A nanobody against a peptidase M15C domain-containing protein

The target was a peptidase M15C domain-containing protein from Eubacteriales, possibly a single domain of the full protein. Its site consisted mostly of loops, with contributions from helices and strands. All structures and binding outcomes described here came from computation, and none was measured.

Target sequence: MLNSRDIDRLRPDVAANCRAWLELCRAAGLLVLVTGTVRDEEYQQYCFENGTAATPVPSFHGEQAGLAFDFCQNIKGQEYSDSTFFQRAGELGEQVGFEWGGRWKSFPDRPHLQWSDGGKYTSSMIRAGDYPPAMPPYREEDTDMTKEEIQAMIDATVTAARPPVYTSVENCPAWARETVQKAVDEGVLRGDQGGGLRLTDDNLVNLQMLRNLGLLDGGGA

Starting nanobody (VHH) sequence: QVQLVESGGGLVQAGGSLRLSCAASERISSFFSMGWFRQAPGKEREFVAAINLIYGTTDYADSVKGRFTISRDNNKNTISLQMNSLKPEDTAVYYCAAKDLDNRDTPDEDLAHWGQGTQVTVSS

Predicted structure:
Amino acid sequence: MLNSRDIDRLRPDVAANCRAWLELCRAAGLLVLVTGTVRDEEYQQYCFENGTAATPVPSFHGEQAGLAFDFCQNIKGQEYSDSTFFQRAGELGEQVGFEWGGRWKSFPDRPHLQWSDGGKYTSSMIRAGDYPPAMPPYREEDTDMTKEEIQAMIDATVTAARPPVYTSVENCPAWARETVQKAVDEGVLRGDQGGGLRLTDDNLVNLQMLRNLGLLDGGGA
Amino acid sequence: QVQLVESGGGLVQAGGSLRLSCAASERISSFFSMGWFRQAPGKEREFVAAINLIYGTTDYADSVKGRFTISRDNNKNTISLQMNSLKPEDTAVYYCAAKDLDNRDTPDEDLAHWGQGTQVTVSS
């Protein structure tokens, strides 16, 4: 029975845009873990026979479809508890072209993204073998702009997007505060006398990765 | 044949509280999500609250947020809806519903299991 987390088992167009979405999340300082992609018919039949599925045929997560994936926050102990993380990751998924389950008025599914061509394709259609067309490849730039327009957008974006520099634990985003405090306590970070830290969003992500590997759990001093 | 049975409805004065309960014939840990919906006379059924039984997350309609709390009790195999600060606008039949794992990828309410409903009446 297959219940995969492998992005390469998604339909190739969906897989490519899932990776584009992961890059957008990384650039936004979001730590994302893909937790489920493809489920085969044997696993779906098992769920049906055990009362956890209404039909024996998978839909968007099905092996032949490969149209959906699940995700969580890659922070130990905070995988599903940060609603701001899911809002931000879900909106980036919509920017790429996915339907986000967090928008559903009935039974919201915040950890879920799927390619449905704007909701034109339903679970019933997928089960009948009626799949959405190729997902348009996500692209960040429009090359129809003049060189001057591109330069103006770049300049404005650079000015507006100057990343914050966090100078204290309290000024860090809430998700990072415990990890930054651990790094200070362990001597991994040192400040100056004025409050003393100079952390970017990328620094926070890297510190969290060290914590996920257990590298901030030293014995002190 | 999943069966859902609601209880705890009744008549209450505005500003009062009620606690609804929904008992399931299957273990609730077998569902992806469970929730509460309501339908007032002459209106479409509307979403009230849901709890995801895999992830533990909860979601609420804007009209009830801050006043209603959904919870689960694995020992009693139930979900509950604590309804505080009730208003006449909350008057409706309240339905429990449960969504299987394979229907998680569409918002189609017709694919959920539904209870028979319990009447909640809030007098002014």

Residues are numbered sequentially along each chain, without an antibody numbering scheme. In the starting model, target Phe107 was surrounded by binder Ser33, Phe37, Ala97, Lys99 and Ala112, while target Pro108 rested against binder Phe47 and Asp59. The binder's CDR2 met target Tyr80, Arg110 and Pro111. Its CDR3 spread over a more polar surface that included target Arg39, Asp70, Asp109 and Arg127. This design was the initial running best.

The first trial was p.Leu53Met/p.Asp100Ser/p.Asp102Ser, after which the binder showed a predicted gain in affinity. Binder position 53, in CDR2, had no persistent contact with either side chain. In CDR3, Asp100 had rested against target Thr52 and Ala54, whereas Ser100 had no regular partner. Binder Asp102 had lain against target Ala53 and Ala54 and hydrogen bonded to the backbone of Ala54 and Thr55; serine kept only the bond from its own backbone to target Arg127. These lost contacts did not explain the gain. Removing two carboxylates may have lowered the cost of shedding water, but no single edit could be credited from this trial. All three were carried forward.

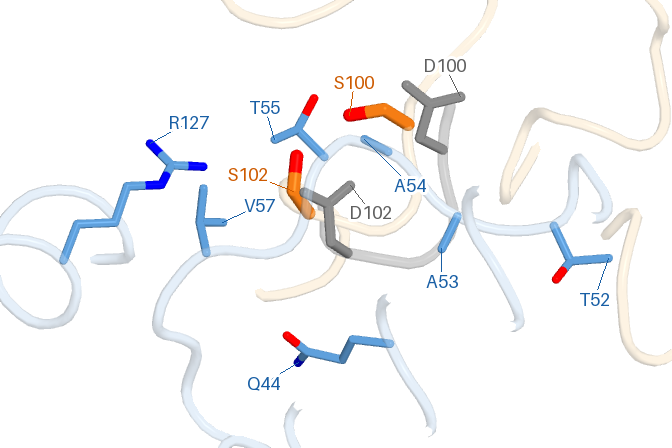
Binder edits p.Asp102Ser and p.Asp100Ser near target Thr52, Ala54, Thr55 and Arg127, with old side chains in gray, new ones in orange and target residues in blue. Only one of the repeated predictions is pictured each time, with dashes for its possible hydrogen bonds; only those that persist from model to model count as bonds in the text.

The next trial made p.Ser102Ala in CDR3, and modeling suggested that the binder lost affinity relative to the running best. Alanine settled against target Gln44 and Ala53, and binder Ser100 also reached Ala53, but the backbone hydrogen bond to target Arg127 disappeared. Since alanine has the same backbone groups as serine, the hydroxyl may have helped indirectly, by favoring a suitable loop shape. Ser102 was retained.

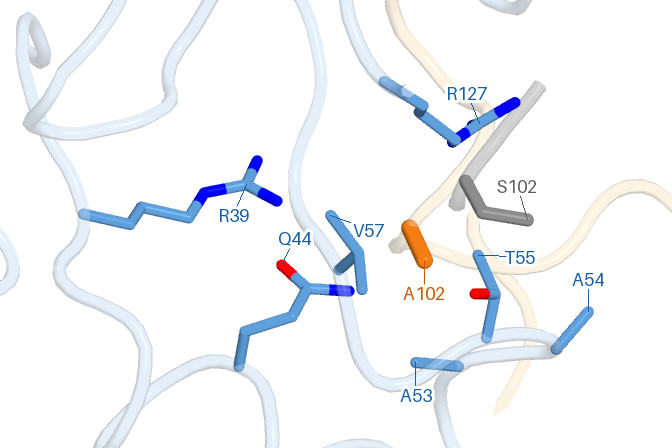
Binder edit p.Ser102Ala with target Gln44, Ala53 and Arg127.

For p.Ala50Trp/p.Asp59Ala/p.Asn103Phe, predicted affinity was sharply down. In CDR2, Ala50 had grazed target Phe107, and Asp59 had touched target Pro108 and formed a salt bridge with Arg110. In CDR3, Asn103 had hydrogen bonded to target Arg127. The variant could not be placed reliably, so its contacts were unknown. Crowding by tryptophan and the loss of either polar interaction were all plausible causes, and the set was discarded.

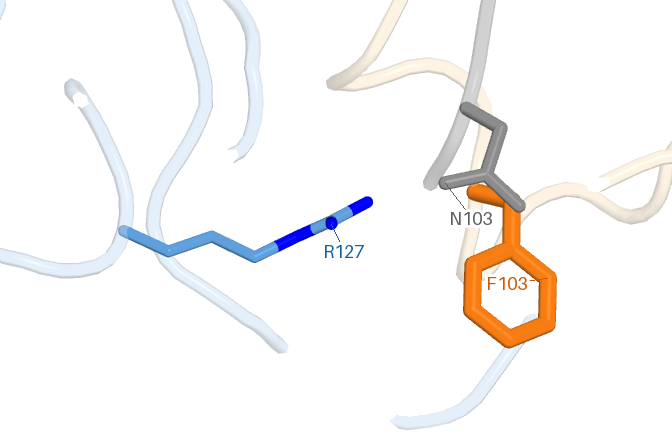
Binder edit p.Asn103Phe beside target Arg127, with the variant superimposed on the earlier design's pose.

The result for p.Gly35Asp in CDR1 was that predicted binding deteriorated greatly. Glycine had made only glancing contact with target Phe107, and the variant yielded no trustworthy arrangement. Having no side chain, glycine probably left room for the aromatic ring, where aspartate would introduce both bulk and a poorly solvated charge. Gly35 stayed.

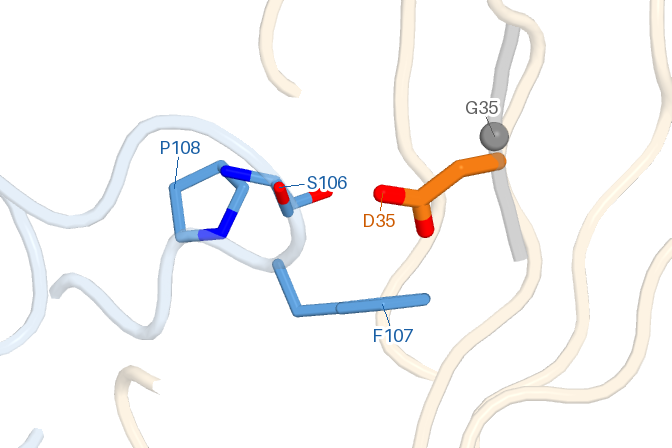
Binder edit p.Gly35Asp with target Ser106, Phe107 and Pro108.

After p.Ser33Asp, also in CDR1, the binder showed a large computed loss in affinity. Serine had lain directly against target Phe107, while the position of the aspartate variant remained uncertain. As in the preceding trial, the likely difficulty was a carboxylate beside a nonpolar ring that could not replace its bonds to water. The edit was dropped.

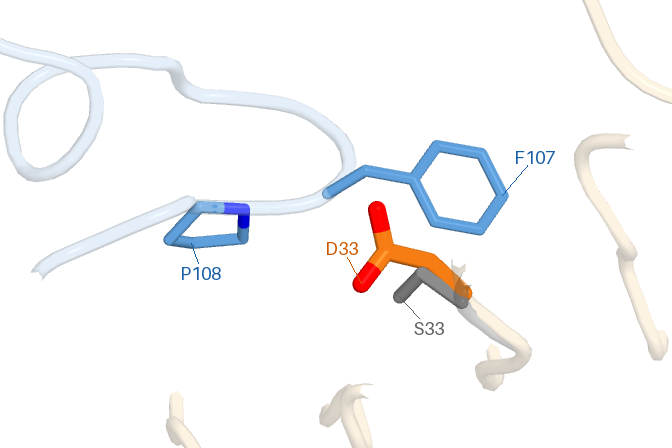
Binder edit p.Ser33Asp near target Phe107 and Pro108, with the variant overlaid on the earlier design's pose.

Modeling suggested that, upon p.Asn103Asp in CDR3, the binder lost affinity. The hydrogen bond from asparagine to target Arg127 became a salt bridge, so the contacts alone did not account for the loss. An ion pair does not always repay the cost of desolvating its charges, which may be why the neutral amide ranked higher. Asn103 was kept.

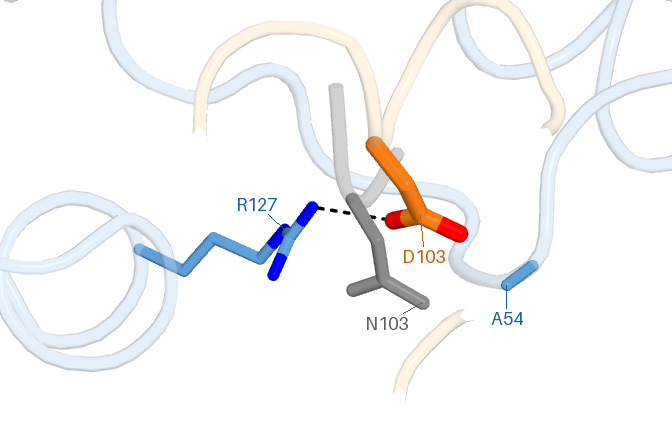
Binder edit p.Asn103Asp with target Ala54 and Arg127.

With p.Asp59Trp in CDR2, predicted affinity fell steeply. Tryptophan still rested on target Pro108 but could not preserve the salt bridge to Arg110, and a new hydrogen bond between binder Thr106 and target Ser123 did not compensate. The charge pair therefore appeared valuable, consistent with the earlier set containing p.Asp59Ala, although the bulk of the indole could also have mattered. Asp59 remained.

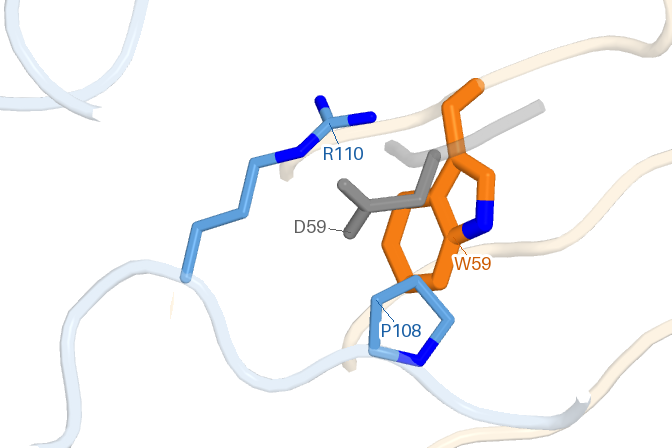
Binder edit p.Asp59Trp with target Pro108 and Arg110.

The finding for p.Ser102Val in CDR3 was that modeled binding weakened. Valine lay against target Gln44, Cys47 and Ala53, and its backbone bonded to target Arg39 in place of Arg127. Binder Ser100 also gained a hydrogen bond to the backbone of target Thr52. As with alanine, added nonpolar contact accompanied the loss of the Arg127 bond, suggesting that the loop had been drawn into a less favorable position. Serine was again retained.

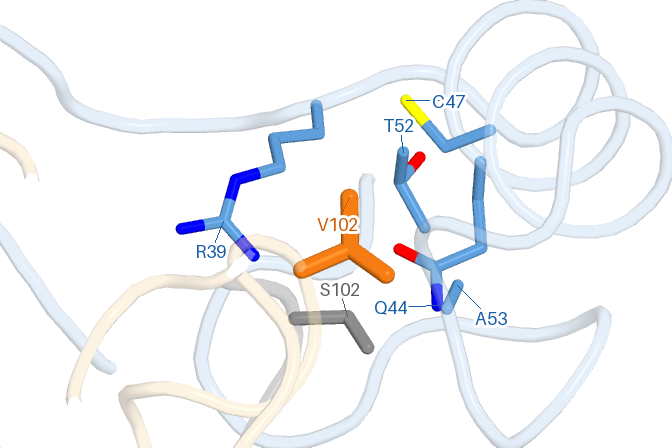
Binder edit p.Ser102Val near target Arg39, Gln44, Cys47 and Ala53, with the old binder superimposed on the new pose.

After p.Tyr55Ala in CDR2, the binder showed a large predicted loss relative to the running best. In that design, tyrosine had nestled against target Tyr80 and Pro111 while hydrogen bonding to Asp70. No dependable complex emerged for the variant, but a methyl group could hardly supply either the ring's surface or the hydroxyl's reach. The edit was not adopted.

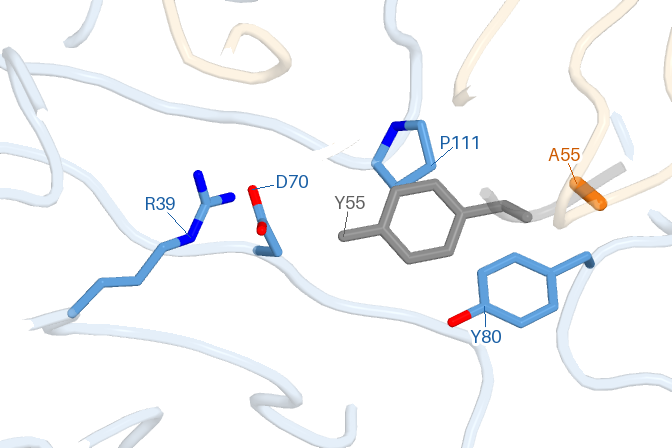
Binder edit p.Tyr55Ala with target Arg39, Asp70, Tyr80 and Pro111.

Modeling of p.Met53Trp/p.Ser100Thr/p.Leu101Pro suggested that the binder lost much of its affinity. Met53 in CDR2 and Ser100 in CDR3 had lacked lasting contacts, and neighboring Leu101 had only brushed target Arg39 and Thr52. With the variant's placement unresolved, contacts offered little explanation. Proline might have distorted CDR3 by restricting its backbone, but the other edits could not be excluded. None was kept.

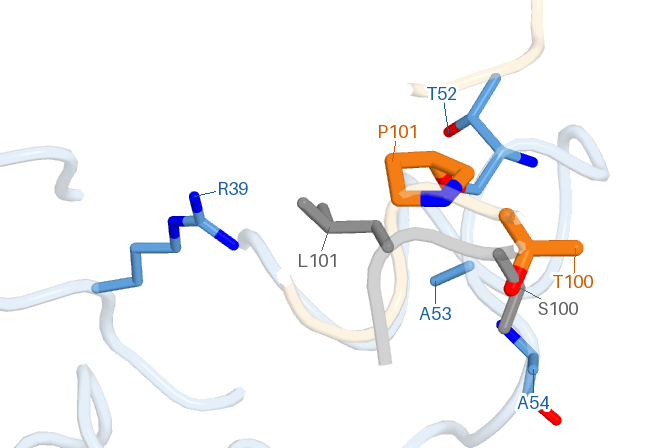
Binder edits p.Leu101Pro and p.Ser100Thr with target Arg39, Thr52, Ala53 and Ala54.

For p.Arg104Ser/p.Asp105Gln/p.Pro107Arg, all in CDR3, computed affinity was far down. Binder Arg104 had formed salt bridges with target Asp70 and Asp109, hydrogen bonded to His112 and leaned on His61, despite the like charge of target Arg39 nearby. Serine merely grazed Arg39. Binder Asp105 had contacted target Phe60, bonded to its backbone and used its own backbone to bond to Gln114. Glutamine instead hydrogen bonded to target Arg39, His61 and Asp70 and lay against His61 and His112.

At binder position 107, arginine preserved proline's contact with target Trp104 and added a salt bridge to Glu99, contact with Gly119 and a bond to the Tyr121 backbone. Binder Ser102 exchanged target Arg127 for the backbone of Ala54 and Thr55, and binder Thr106 bonded to target Ser123. The new interactions apparently could not replace the original network, though the loss could not be assigned to one edit. The running best stood.

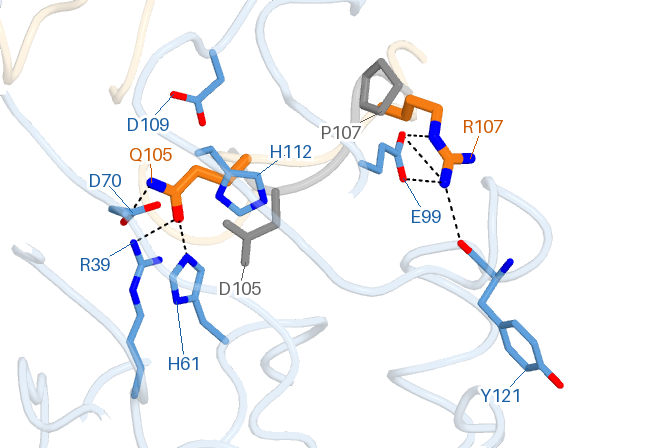
Binder edits p.Asp105Gln and p.Pro107Arg near target Arg39, His61, Asp70, Glu99 and Tyr121, with the old binder overlaid on the new pose.

The outcome of p.Leu111Phe in CDR3 was that predicted binding deteriorated. Leucine had lightly touched target Arg127, and phenylalanine only skimmed Ser124 and Arg127. The larger ring found no substantial new surface, but these marginal contacts left the loss unexplained. Leu111 stayed.

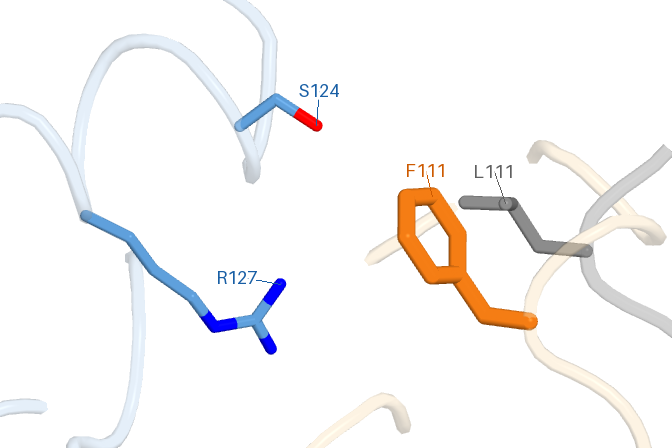
Binder edit p.Leu111Phe with target Ser124 and Arg127.

After p.Leu101Pro/p.Arg104His/p.Leu111Gln in CDR3, the binder showed a large modeled loss in affinity. Binder position 101 remained at the fringe of target Arg39 and Thr52, and position 111 at the fringe of target Arg127, now also brushing Ala54. Histidine at binder position 104 contacted target His61 and hydrogen bonded to it and to Asp109, but lacked arginine's salt bridges and its bond to His112. Binder Thr106 again bonded to target Ser123. Both sets that removed Arg104 fared very poorly, suggesting a need for its length and charge, although neither isolated it and Pro101 had appeared in another unfavorable set. These edits were discarded.

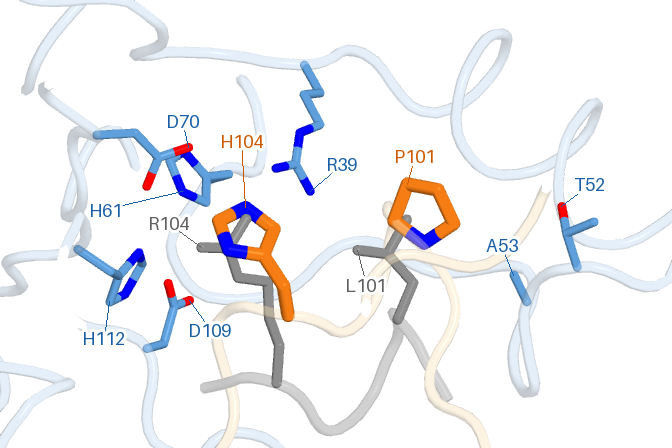
Binder edits p.Arg104His and p.Leu101Pro with target Arg39, Thr52, His61, Asp70, Asp109 and His112.

Modeling suggested that, upon p.Ser29Glu in CDR1, the binder gained affinity. Both side chains made only faint contact with target Thr52, so no direct interaction explained the gain. Elsewhere, binder Tyr55 acquired a hydrogen bond to target Asp109. Glutamate may have acted through a small shift in the loops or through longer-range electrostatics. The edit was carried into the running best.

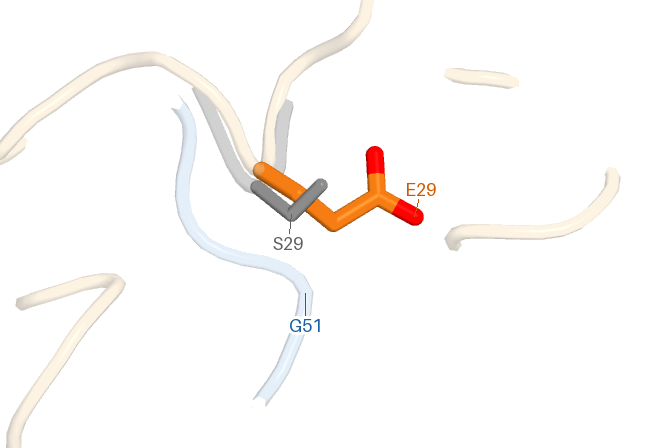
Binder edit p.Ser29Glu with target Gly51.

For p.Ser102Asp, which restored the starting residue in CDR3, predicted affinity was down. The backbone bond to target Arg127 survived, but contact moved from target Pro56 to Ala54 and Thr55. Binder Phe47 also lost contact with target Ser106, and binder Tyr55 lost its bond to target Asp109. This reversal supported a role for Ser102 in the first trial's gain and showed that the Arg127 bond alone was insufficient. Serine, small and polar yet neutral, perhaps suited the loop in a way that alanine, valine and aspartate did not, and it was kept.

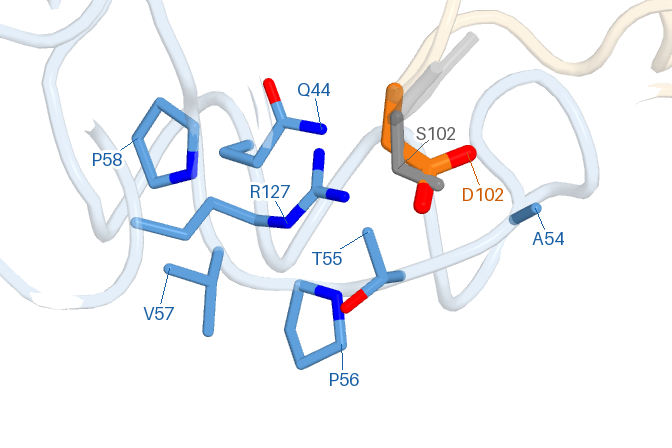
Binder edit p.Ser102Asp with target Ala54, Thr55, Pro56 and Arg127.

The result for p.Thr106Ala in CDR3 was that predicted binding held about steady. Both residues only brushed target Trp104 and Ser123. Binder Tyr55 gained a hydrogen bond to target Asp70, binder Leu101 met target Gln44, and binder Arg104 formed a salt bridge with target Asp40, while binder Ser102 lost its bond to target Arg127. These changes may have offset one another. With no clear advantage, the edit was not adopted.

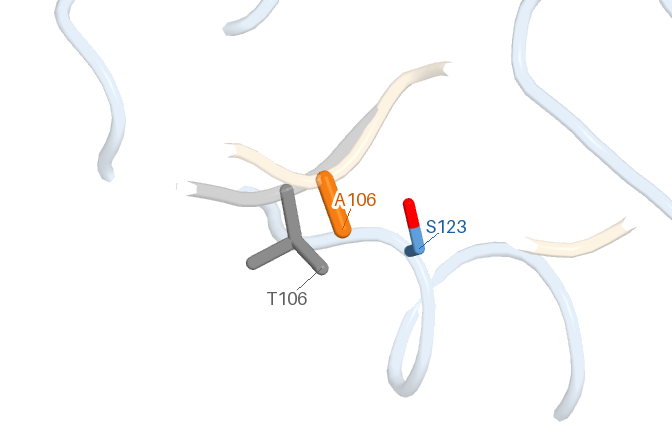
Binder edit p.Thr106Ala with target Ser123.

The best design overall carried p.Ser29Glu/p.Leu53Met/p.Asp100Ser/p.Asp102Ser. Its predicted binding was far better than that of the start, and its interface was modeled with moderate confidence.

Final sequence: QVQLVESGGGLVQAGGSLRLSCAASERIESFFSMGWFRQAPGKEREFVAAINMIYGTTDYADSVKGRFTISRDNNKNTISLQMNSLKPEDTAVYYCAAKSLSNRDTPDEDLAHWGQGTQVTVSS

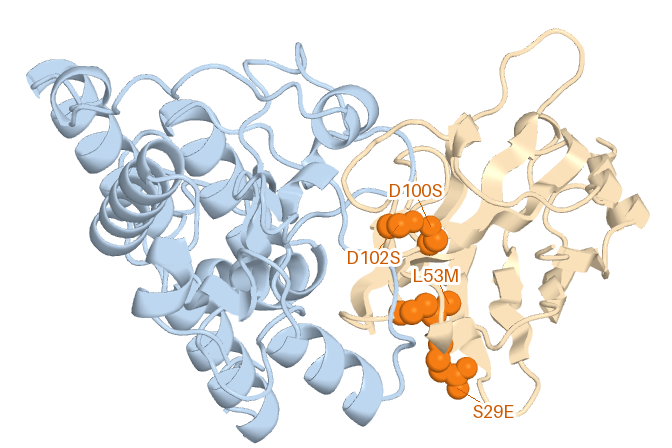
The whole final complex, with the target in pale blue, the binder in pale orange and side chains that differ from the start as orange spheres.

Taken together, the predictions favored a binder that cradled target Phe107 and Pro108 with framework Phe37 and Phe47 and kept small, uncharged residues at positions 33 and 35. In CDR2, they favored tyrosine at 55 against target Tyr80 and Pro111, and a carboxylate at 59 opposite target Arg110. In CDR3, they favored neutral polar Ser102 and Asn103 near target Arg127. Binder Arg104, reaching target Asp70 and Asp109, and binder Asp105, bonding to the backbone of target Ser59 and Phe60, also appeared worth preserving, although they were changed only in combinations. At the margins, glutamate was preferred to serine at binder position 29, alanine was tolerated at 106, and leucine was preferred to phenylalanine at 111. The predictions disfavored acidic side chains beside target Phe107, nonpolar or acidic replacements for binder Ser102, and the exchange of established salt bridges for new contacts elsewhere.